# Shaping a minibinder for a DUF655 domain-containing protein

The target is a DUF655 domain-containing protein from Candidatus Bathyarchaeota archaeon.

Target sequence: MLMKYQKTYEDYGYILNILPYPSRRAPKMVQLVGNTVEIIGEKYFTLLEAVLKKNISVTVGERVALSRGPESKIAFVTGRLSYHELSGPAQAELPEIIEKIVADNEKEFVEFFNKSQPISPRMHALELIPGVGKKYMLSILRERSISPFKSFKDVKERTGIPDPVKLLTKRILEELMEENPKYRLFVKG

Starting binder: MEERLLKIAEKLLEEKDTKKFYKIIENTIKTASLEEFKFLVKELEKVPYSPRVDAALFFFEKLVKGGVTNEETLEEKLEKIAAN

In silico complex, binder last:
Amino acid sequence: MLMKYQKTYEDYGYILNILPYPSRRAPKMVQLVGNTVEIIGEKYFTLLEAVLKKNISVTVGERVALSRGPESKIAFVTGRLSYHELSGPAQAELPEIIEKIVADNEKEFVEFFNKSQPISPRMHALELIPGVGKKYMLSILRERSISPFKSFKDVKERTGIPDPVKLLTKRILEELMEENPKYRLFVKG
Amino acid sequence: MEERLLKIAEKLLEEKDTKKFYKIIENTIKTASLEEFKFLVKELEKVPYSPRVDAALFFFEKLVKGGVTNEETLEEKLEKIAAN
């Protein structure tokens, strides 16, 4: 009788912070299971609170599986967090960890440069990337029409955009920090 | 009763408020028998993965493995979950 739903869930994430005490937000029964961690998901950049399995340790920046399994370090995810609900240490780790996720997933982000579309008659999705105005947007469109970009290096060399990884990281951070962003390019969780 | 258990499973899947979600789990732990937990585990395993399904399965599977009885208090049952 139970309905099946299709939702956007994270398979893996990165540890942002380990709380040495149970969160006051967590129910008592959750607090008894283990320590709480804050996580960013690698696919949709979902900010998550989760519980470690008993007697398991992790380190900040460690990649962990979020699905159940005997070898998973995570017992279960307790909920989603907004940026402002993250601890200060977790907020501080975000730029470096997001940059790593972007760099490690080059194919997906290069596809954004190759396939992105106008949002409205007067604005292209590319223009939402910090430092990418109409001049760079038109250069991207011209160059990709000649041949698809193959890498971040290729984007940089053919368009002159400085450091696509850092600009994408900055955009992802903006989407996380804004509670209700007008447009979501990357933060889908 | 199977109808009651299916309703519990459906409420767990539909509940958006985190505190209410865990309250449903807590109440189920207080009142369900071992056989009822086995039923819930079987039904929840049929549902596609979600954090809600995973959290419920974590608690209920631990109680099945630990051999929970109706004579145990909530606290004793939670200790079994933490131990396993």
């Amino acid at each position: 009788m139970l309905m099946k739903y299709q939702k956007t869930y994270e398979d893996y994430g990165y540890i942002l912070n380990i709380l040495p005490y149970p969160s006051r937000r967590a129910p008592k029964m959750v607090q008894l299971v283990g320590n709480t961690v804050e996580i960013i998901g690698e696919k949709y950049f979902t900010l998550l609170e989760a519980v470690l399995k008993k007697n398991i340790s992790v380190t900040v920046g460690e990649r962990v599986a979020l699905s159940r399994g005997p070898e998973s370090k995570i017992a279960f995810v307790t909920g989603r967090l907004s940026y402002h609900e993250l601890s200060g240490p977790a907020q501080a780790e975000l730029p470096e960890i997001i940059e790593k996720i972007v760099a490690d997933n080059e194919k997906e982000f290069v596809e954004f440069f190759n396939k992105s579309q106008p949002i409205s008659p007067r604005m292209h999705a590319l223009e939402l990337i910090p430092g990418v105005g109409k001049k760079y947007m038109l250069s991207i469109l011209r160059e990709r029409s000649i041949s698809p970009f193959k890498s971040f290096k290729d984007v940089k060399e053919r368009t002159g955009i400085p450091d696509p990884v850092k600009l994408l990281t900055k955009r992802i951070l903006e989407e996380l920090m804004e509670e209700n962003p007008k447009y979501r390019l990357f933060v889908k969780g | 009763m199977e109808e009651r258990l299916l309703k519990i499973a459906e409420k767990l899947l539909e509940e958006k408020d985190t505190k209410k979600f865990y309250k449903i789990i807590e109440n189920t732990i207080k009142t369900a028998s071992l056989e009822e937990f086995k039923f819930l585990v079987k039904e929840l395993e049929k549902v596609p993965y979600s954090p809600r399904v995973d959290a419920a399965l974590f608690f209920f599977e631990k109680l099945v493995k630990g051999g929970v009885t109706n004579e145990e208090t909530l606290e004793e049952k939670l200790e079994k979950i933490a131990a396993n």

All structures and outcomes here are computed predictions, and none has been confirmed by experiment.

## Around target M29 and R68

Problem 1. Binder E26, in helix 2, only grazes target M29. What does E26L do?

Solution. It ranks lower than the start, which remains the current lead. The variant has no reliable modelled pose, so contacts cannot explain why.

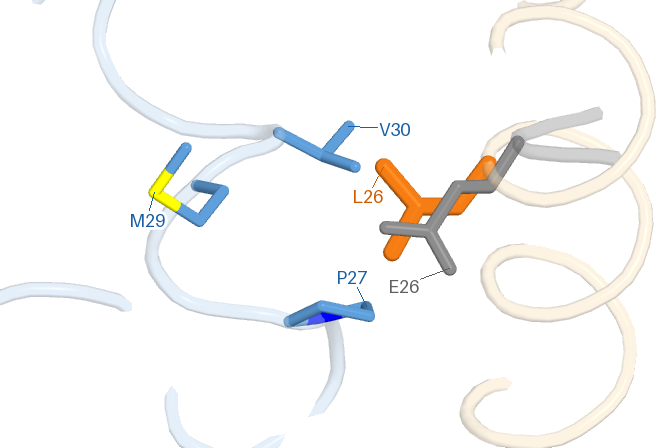
E26L beside target P27, M29 and V30, with the old side chain gray, the new one orange and target residues blue. Dashes in these pictures mark polar contacts in a single prediction; the text goes by what most predictions agree on, which may be fewer bonds.

Problem 2. Binder I25 rests on target M29, while loop residue Y49 touches target Y9 and S67 and hydrogen-bonds to the L66 backbone. How does I25L+Y49S fare?

Solution. It ranks far higher and becomes the current lead. L25 still meets target M29, S49 touches target S67 and bonds to the R68 backbone, and binder L13 and E14 reach target Y5. A smaller residue may let the loop settle better, though either change could be responsible.

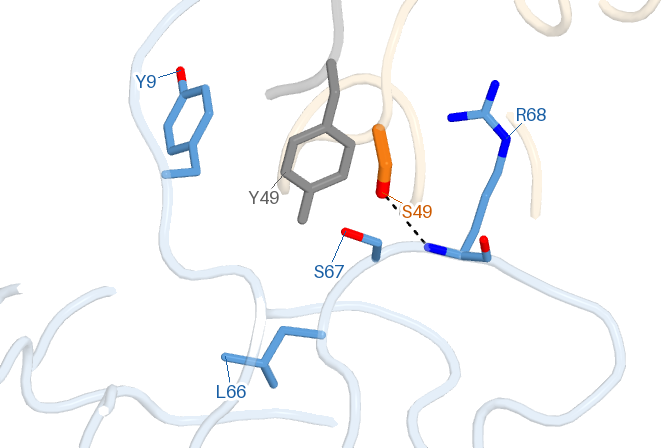
Y49S with target Y9, L66, S67 and R68.

Problem 3. Binder P48 touches target Q6, and F59 in helix 4 lies against target M29, V30, V33 and F76. What follows from P48G+F59M?

Solution. A much weaker binder is expected. G48 makes no lasting contact, and M59 loses target V30 and V33. Glycine may loosen the loop, and methionine may cover this hydrophobic patch less fully than a ring.

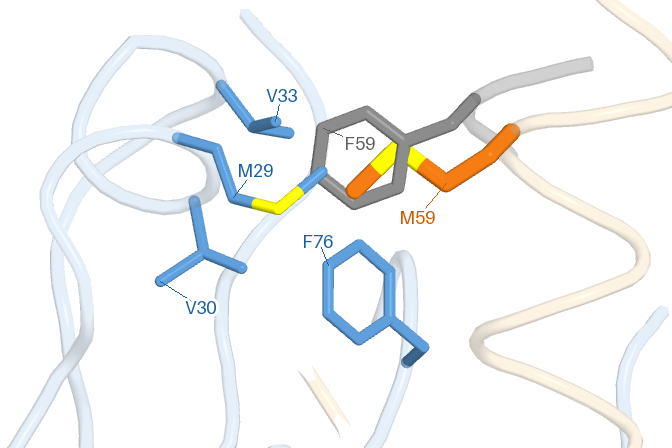
F59M among target M29, V30, V33 and F76.

Problem 4. The backbone of binder A82, in helix 5, hydrogen-bonds to target K54. Where does A82L rank?

Solution. It ranks lower. Leucine keeps the bond and reaches target L32, but binder F59 loses target V30, so the added bulk may disturb nearby packing.

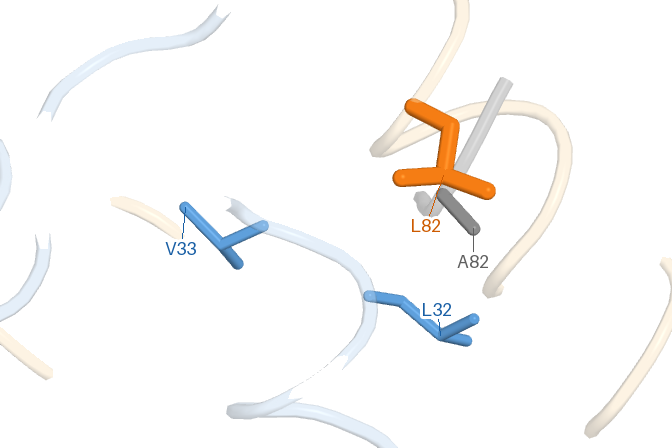
A82L near target L32 and V33.

Problem 5. Binder E45 bonds through its backbone to target R68, while binder S49 contacts target S67 and the R68 backbone. What does E45K+S49Y do?

Solution. The pair ranks far lower. K45 loses the bond, Y49 resumes its earlier contacts, and helix 1 leaves target Y5. Tyrosine's bulk, a positive charge near arginine, or both could be the cause.

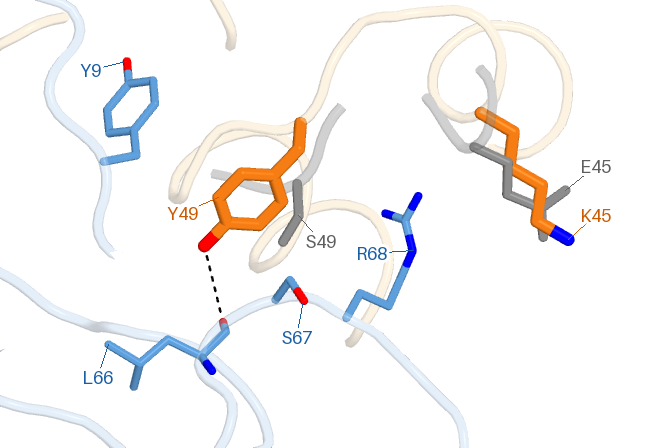
E45K+S49Y with target Y9, L66, S67 and R68.

Problem 6. Binder L13 touches target Y5, and binder D54 touches target F76 and forms a salt bridge with R68. How does L13K+D54E compare?

Solution. Predicted binding is much weaker. E54 keeps the bridge but loses target F76, and binder K13 and E14 are out of contact with target Y5. Target R68 gains a bridge to binder E61 but loses its bond to binder E45. Lost packing may outweigh the extra charge pairing.

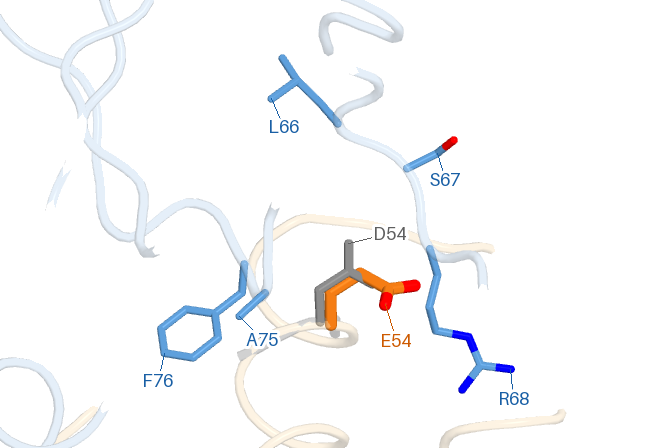
D54E with target L66, S67, R68, A75 and F76.

## The target's strands and neighbouring loops

Problem 7. Binder Y22 lies against target P27, M29 and V30, and P51 in helix 4 against target Y9 and V77. What happens with Y22F+P51Y?

Solution. This step ranks higher and gives the new current lead. The pose shifts, and F22 adds target F76 and T78. Y51 keeps proline's partners, adds target Q6 and L48, and hydrogen-bonds to Q6 and the E10 backbone. Both rings plausibly extend packing onto the strands, but their contributions cannot be separated.

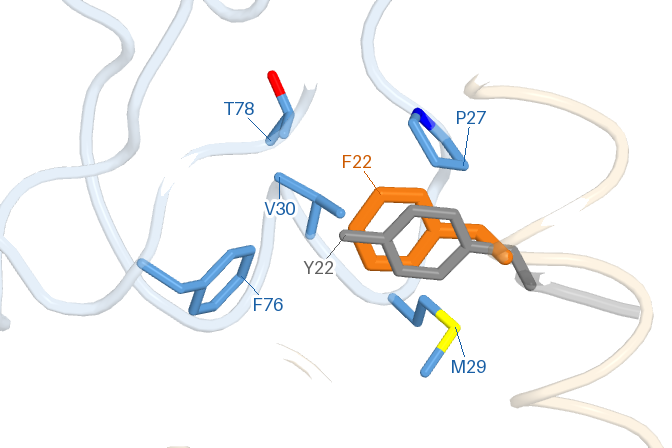
Y22F among target P27, M29, V30, F76 and T78.

Problem 8. Binder L6, in helix 1, brushes target L2, and binder I29, in helix 2, brushes target M29. Does L6K+I29E matter?

Solution. Yes, it ranks lower. Both new side chains make only glancing contact, while binder A9, E26 and S50 lose target contacts. Replacing hydrophobic residues with charges may unsettle the binder's own helices.

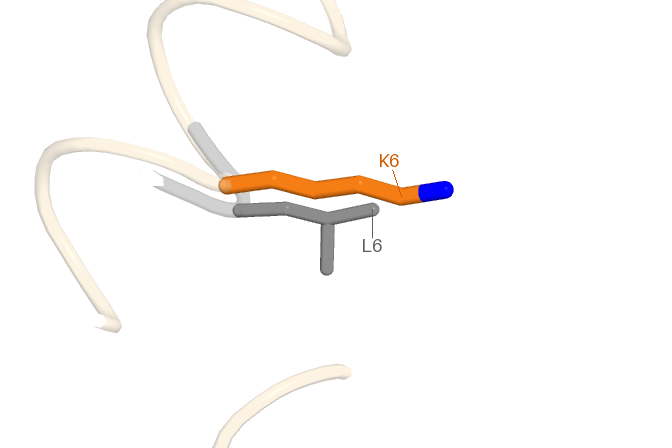
L6K, with no target residue close enough to draw.

Problem 9. Binder D54 now hydrogen-bonds to target Y9 and touches R68. What is the effect of D54A?

Solution. The ranking is about the same, and the current lead keeps D54. Alanine touches target R68 but loses Y9. In this pose, the acid's hydrogen bond may only just repay the cost of shedding water.

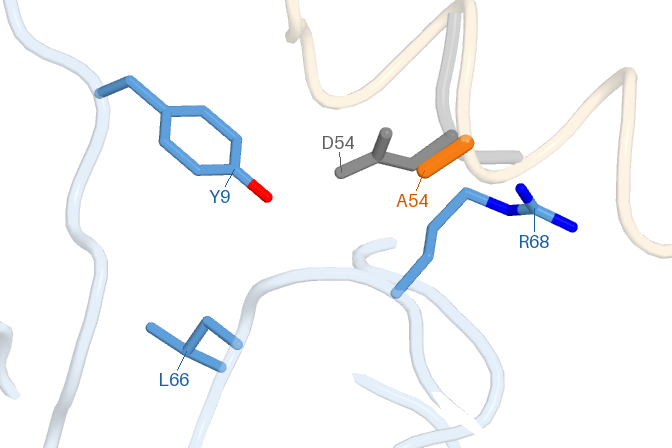
D54A near target Y9, L66 and R68.

Problem 10. Binder Y51 contacts target Q6, Y9, E10, L48 and V77, and F58 in helix 4 covers target V33, A75 and F76. How does Y51K+F58Y fare?

Solution. It is expected to be a far weaker binder. No dependable pose emerges, so any reason is tentative: lysine removes a broad ring, and tyrosine may push a hydroxyl into a nonpolar patch.

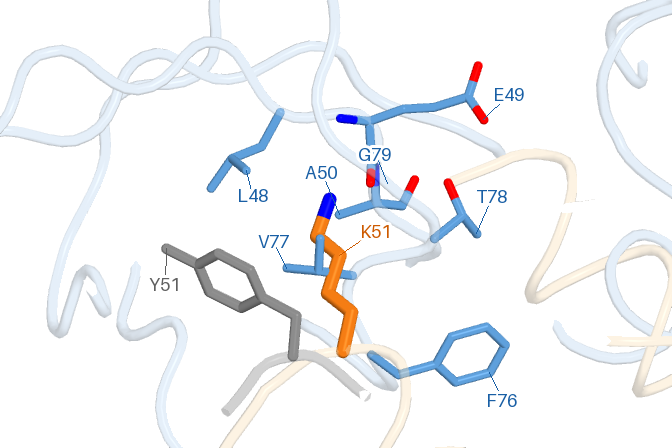
Y51K laid onto the earlier design's pose, near target L48, F76, V77 and T78.

## The rim near target K7, R68 and T78

Problem 11. Binder K16, in a loop, has no lasting contact with the target. What does K16E do?

Solution. It ranks higher and is carried forward as the current lead. E16 forms a salt bridge with target K7, so complementary charge is the likely reason. Binder Y51 also trades target Q6 for R80.

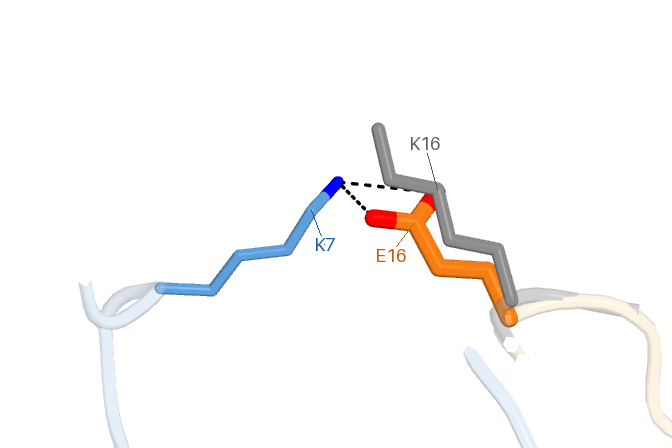
K16E beside target K7.

Problem 12. Binder L25 rests on target M29, and L57 in helix 4 on target R68. Where does L25P+L57Y land?

Solution. It ranks far below the current lead. There is no trustworthy pose to inspect. Proline probably disrupts helix 2, although the larger tyrosine could also contribute.

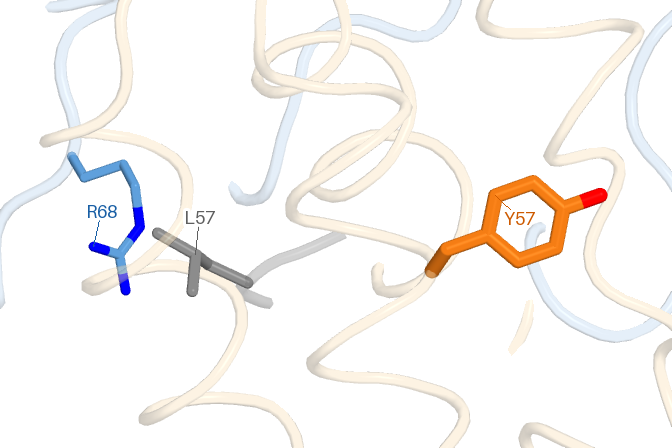
L57Y laid onto the earlier design's pose, beside target R68.

Problem 13. The binder's own K7, in helix 1, has no stable target partner. T18 in helix 2 touches target R25 and T78, hydrogen-bonding to the latter's backbone. What comes of K7E+T18N?

Solution. Weaker binding is expected. E7 also lacks a partner, N18 merely skims target T78, G79 and R80, and binder K19 loses target R25. The missing threonine contacts are a plausible cause, though the charge reversal may matter too.

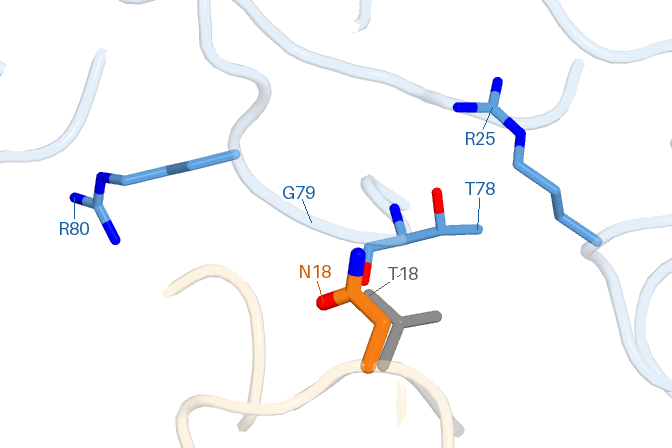
T18N with target R25, T78, G79 and R80.

Problem 14. Starting again from binder T18, with its contacts to target R25 and T78, what does T18I do alone?

Solution. It ranks lower. Isoleucine touches target T78 but has no hydroxyl for the hydrogen bond, and both it and binder K19 lose target R25. With the previous step, this suggests the site favors threonine's combination of compact shape and hydroxyl.

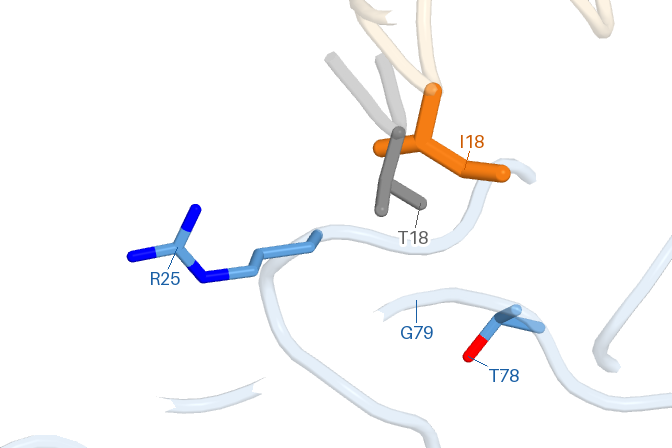
T18I with target R25, T78 and G79.

## Helix 4 against target F76

Problem 15. Binder A55 touches target F76, and binder F58 covers target V33, A75 and F76. How does A55S+F58W compare?

Solution. The pair is expected to bind more weakly. S55 trades target F76 for a bond to the V77 backbone, W58 keeps the same partners, and binder F59 loses target V33. Added polarity or bulk may spoil a close hydrophobic fit.

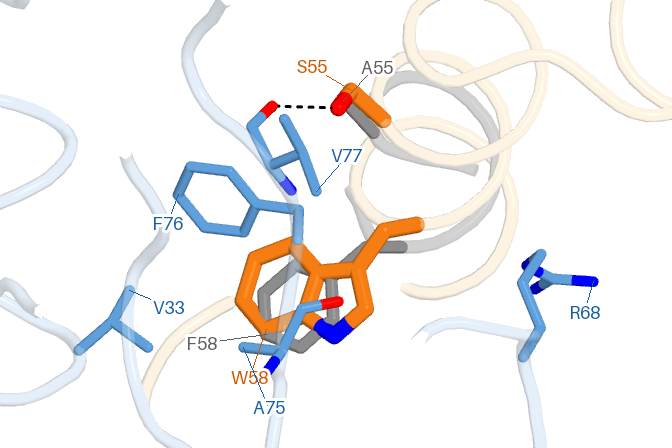
A55S+F58W with target V33, R68, A75, F76 and V77.

## What this target wants from a binder

The best design carries K16E+Y22F+I25L+Y49S+P51Y. It ranks far higher than the start, and its interface is predicted with confidence.

Final binder: MEERLLKIAEKLLEEEDTKKFFKILENTIKTASLEEFKFLVKELEKVPSSYRVDAALFFFEKLVKGGVTNEETLEEKLEKIAAN

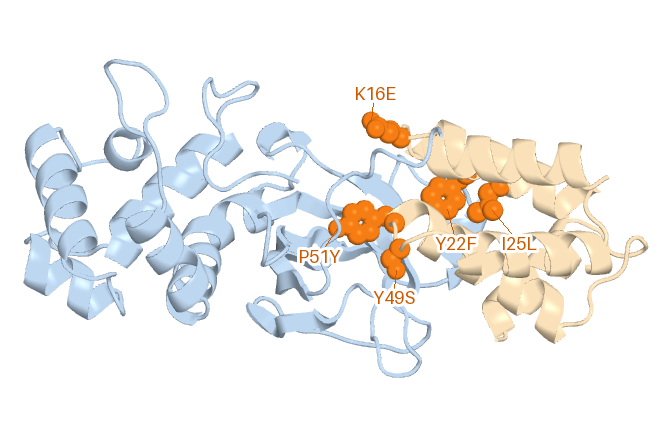
The final complex, with the target pale blue, the binder pale orange and side chains that differ from the start as orange spheres.

The predictions favor a hydrophobic centre, with binder F22, L25, A55, F58, F59 and L78 covering the surface around target M29, V33 and F76. Beside it, they favor a small S49 in the binder's loop and an aromatic Y51 reaching target Y9, L48 and V77. Most of these preferences rest on paired changes, and binder L78 was never varied.

At the rim, single changes support an acid at binder position 16, facing target K7, and threonine at 18, bonded to the target's T78 backbone. Binder L57 and E61 meet target R68, while binder position 54 accepts aspartate or alanine in the later pose.

The lower-ranked variants argue against leucine at binder positions 26 and 82. With less certainty, they also argue against proline within helix 2, glycine at 48, charges replacing the hydrophobic residues at 6, 13 and 29, and substitutes for the phenylalanines at 58 and 59.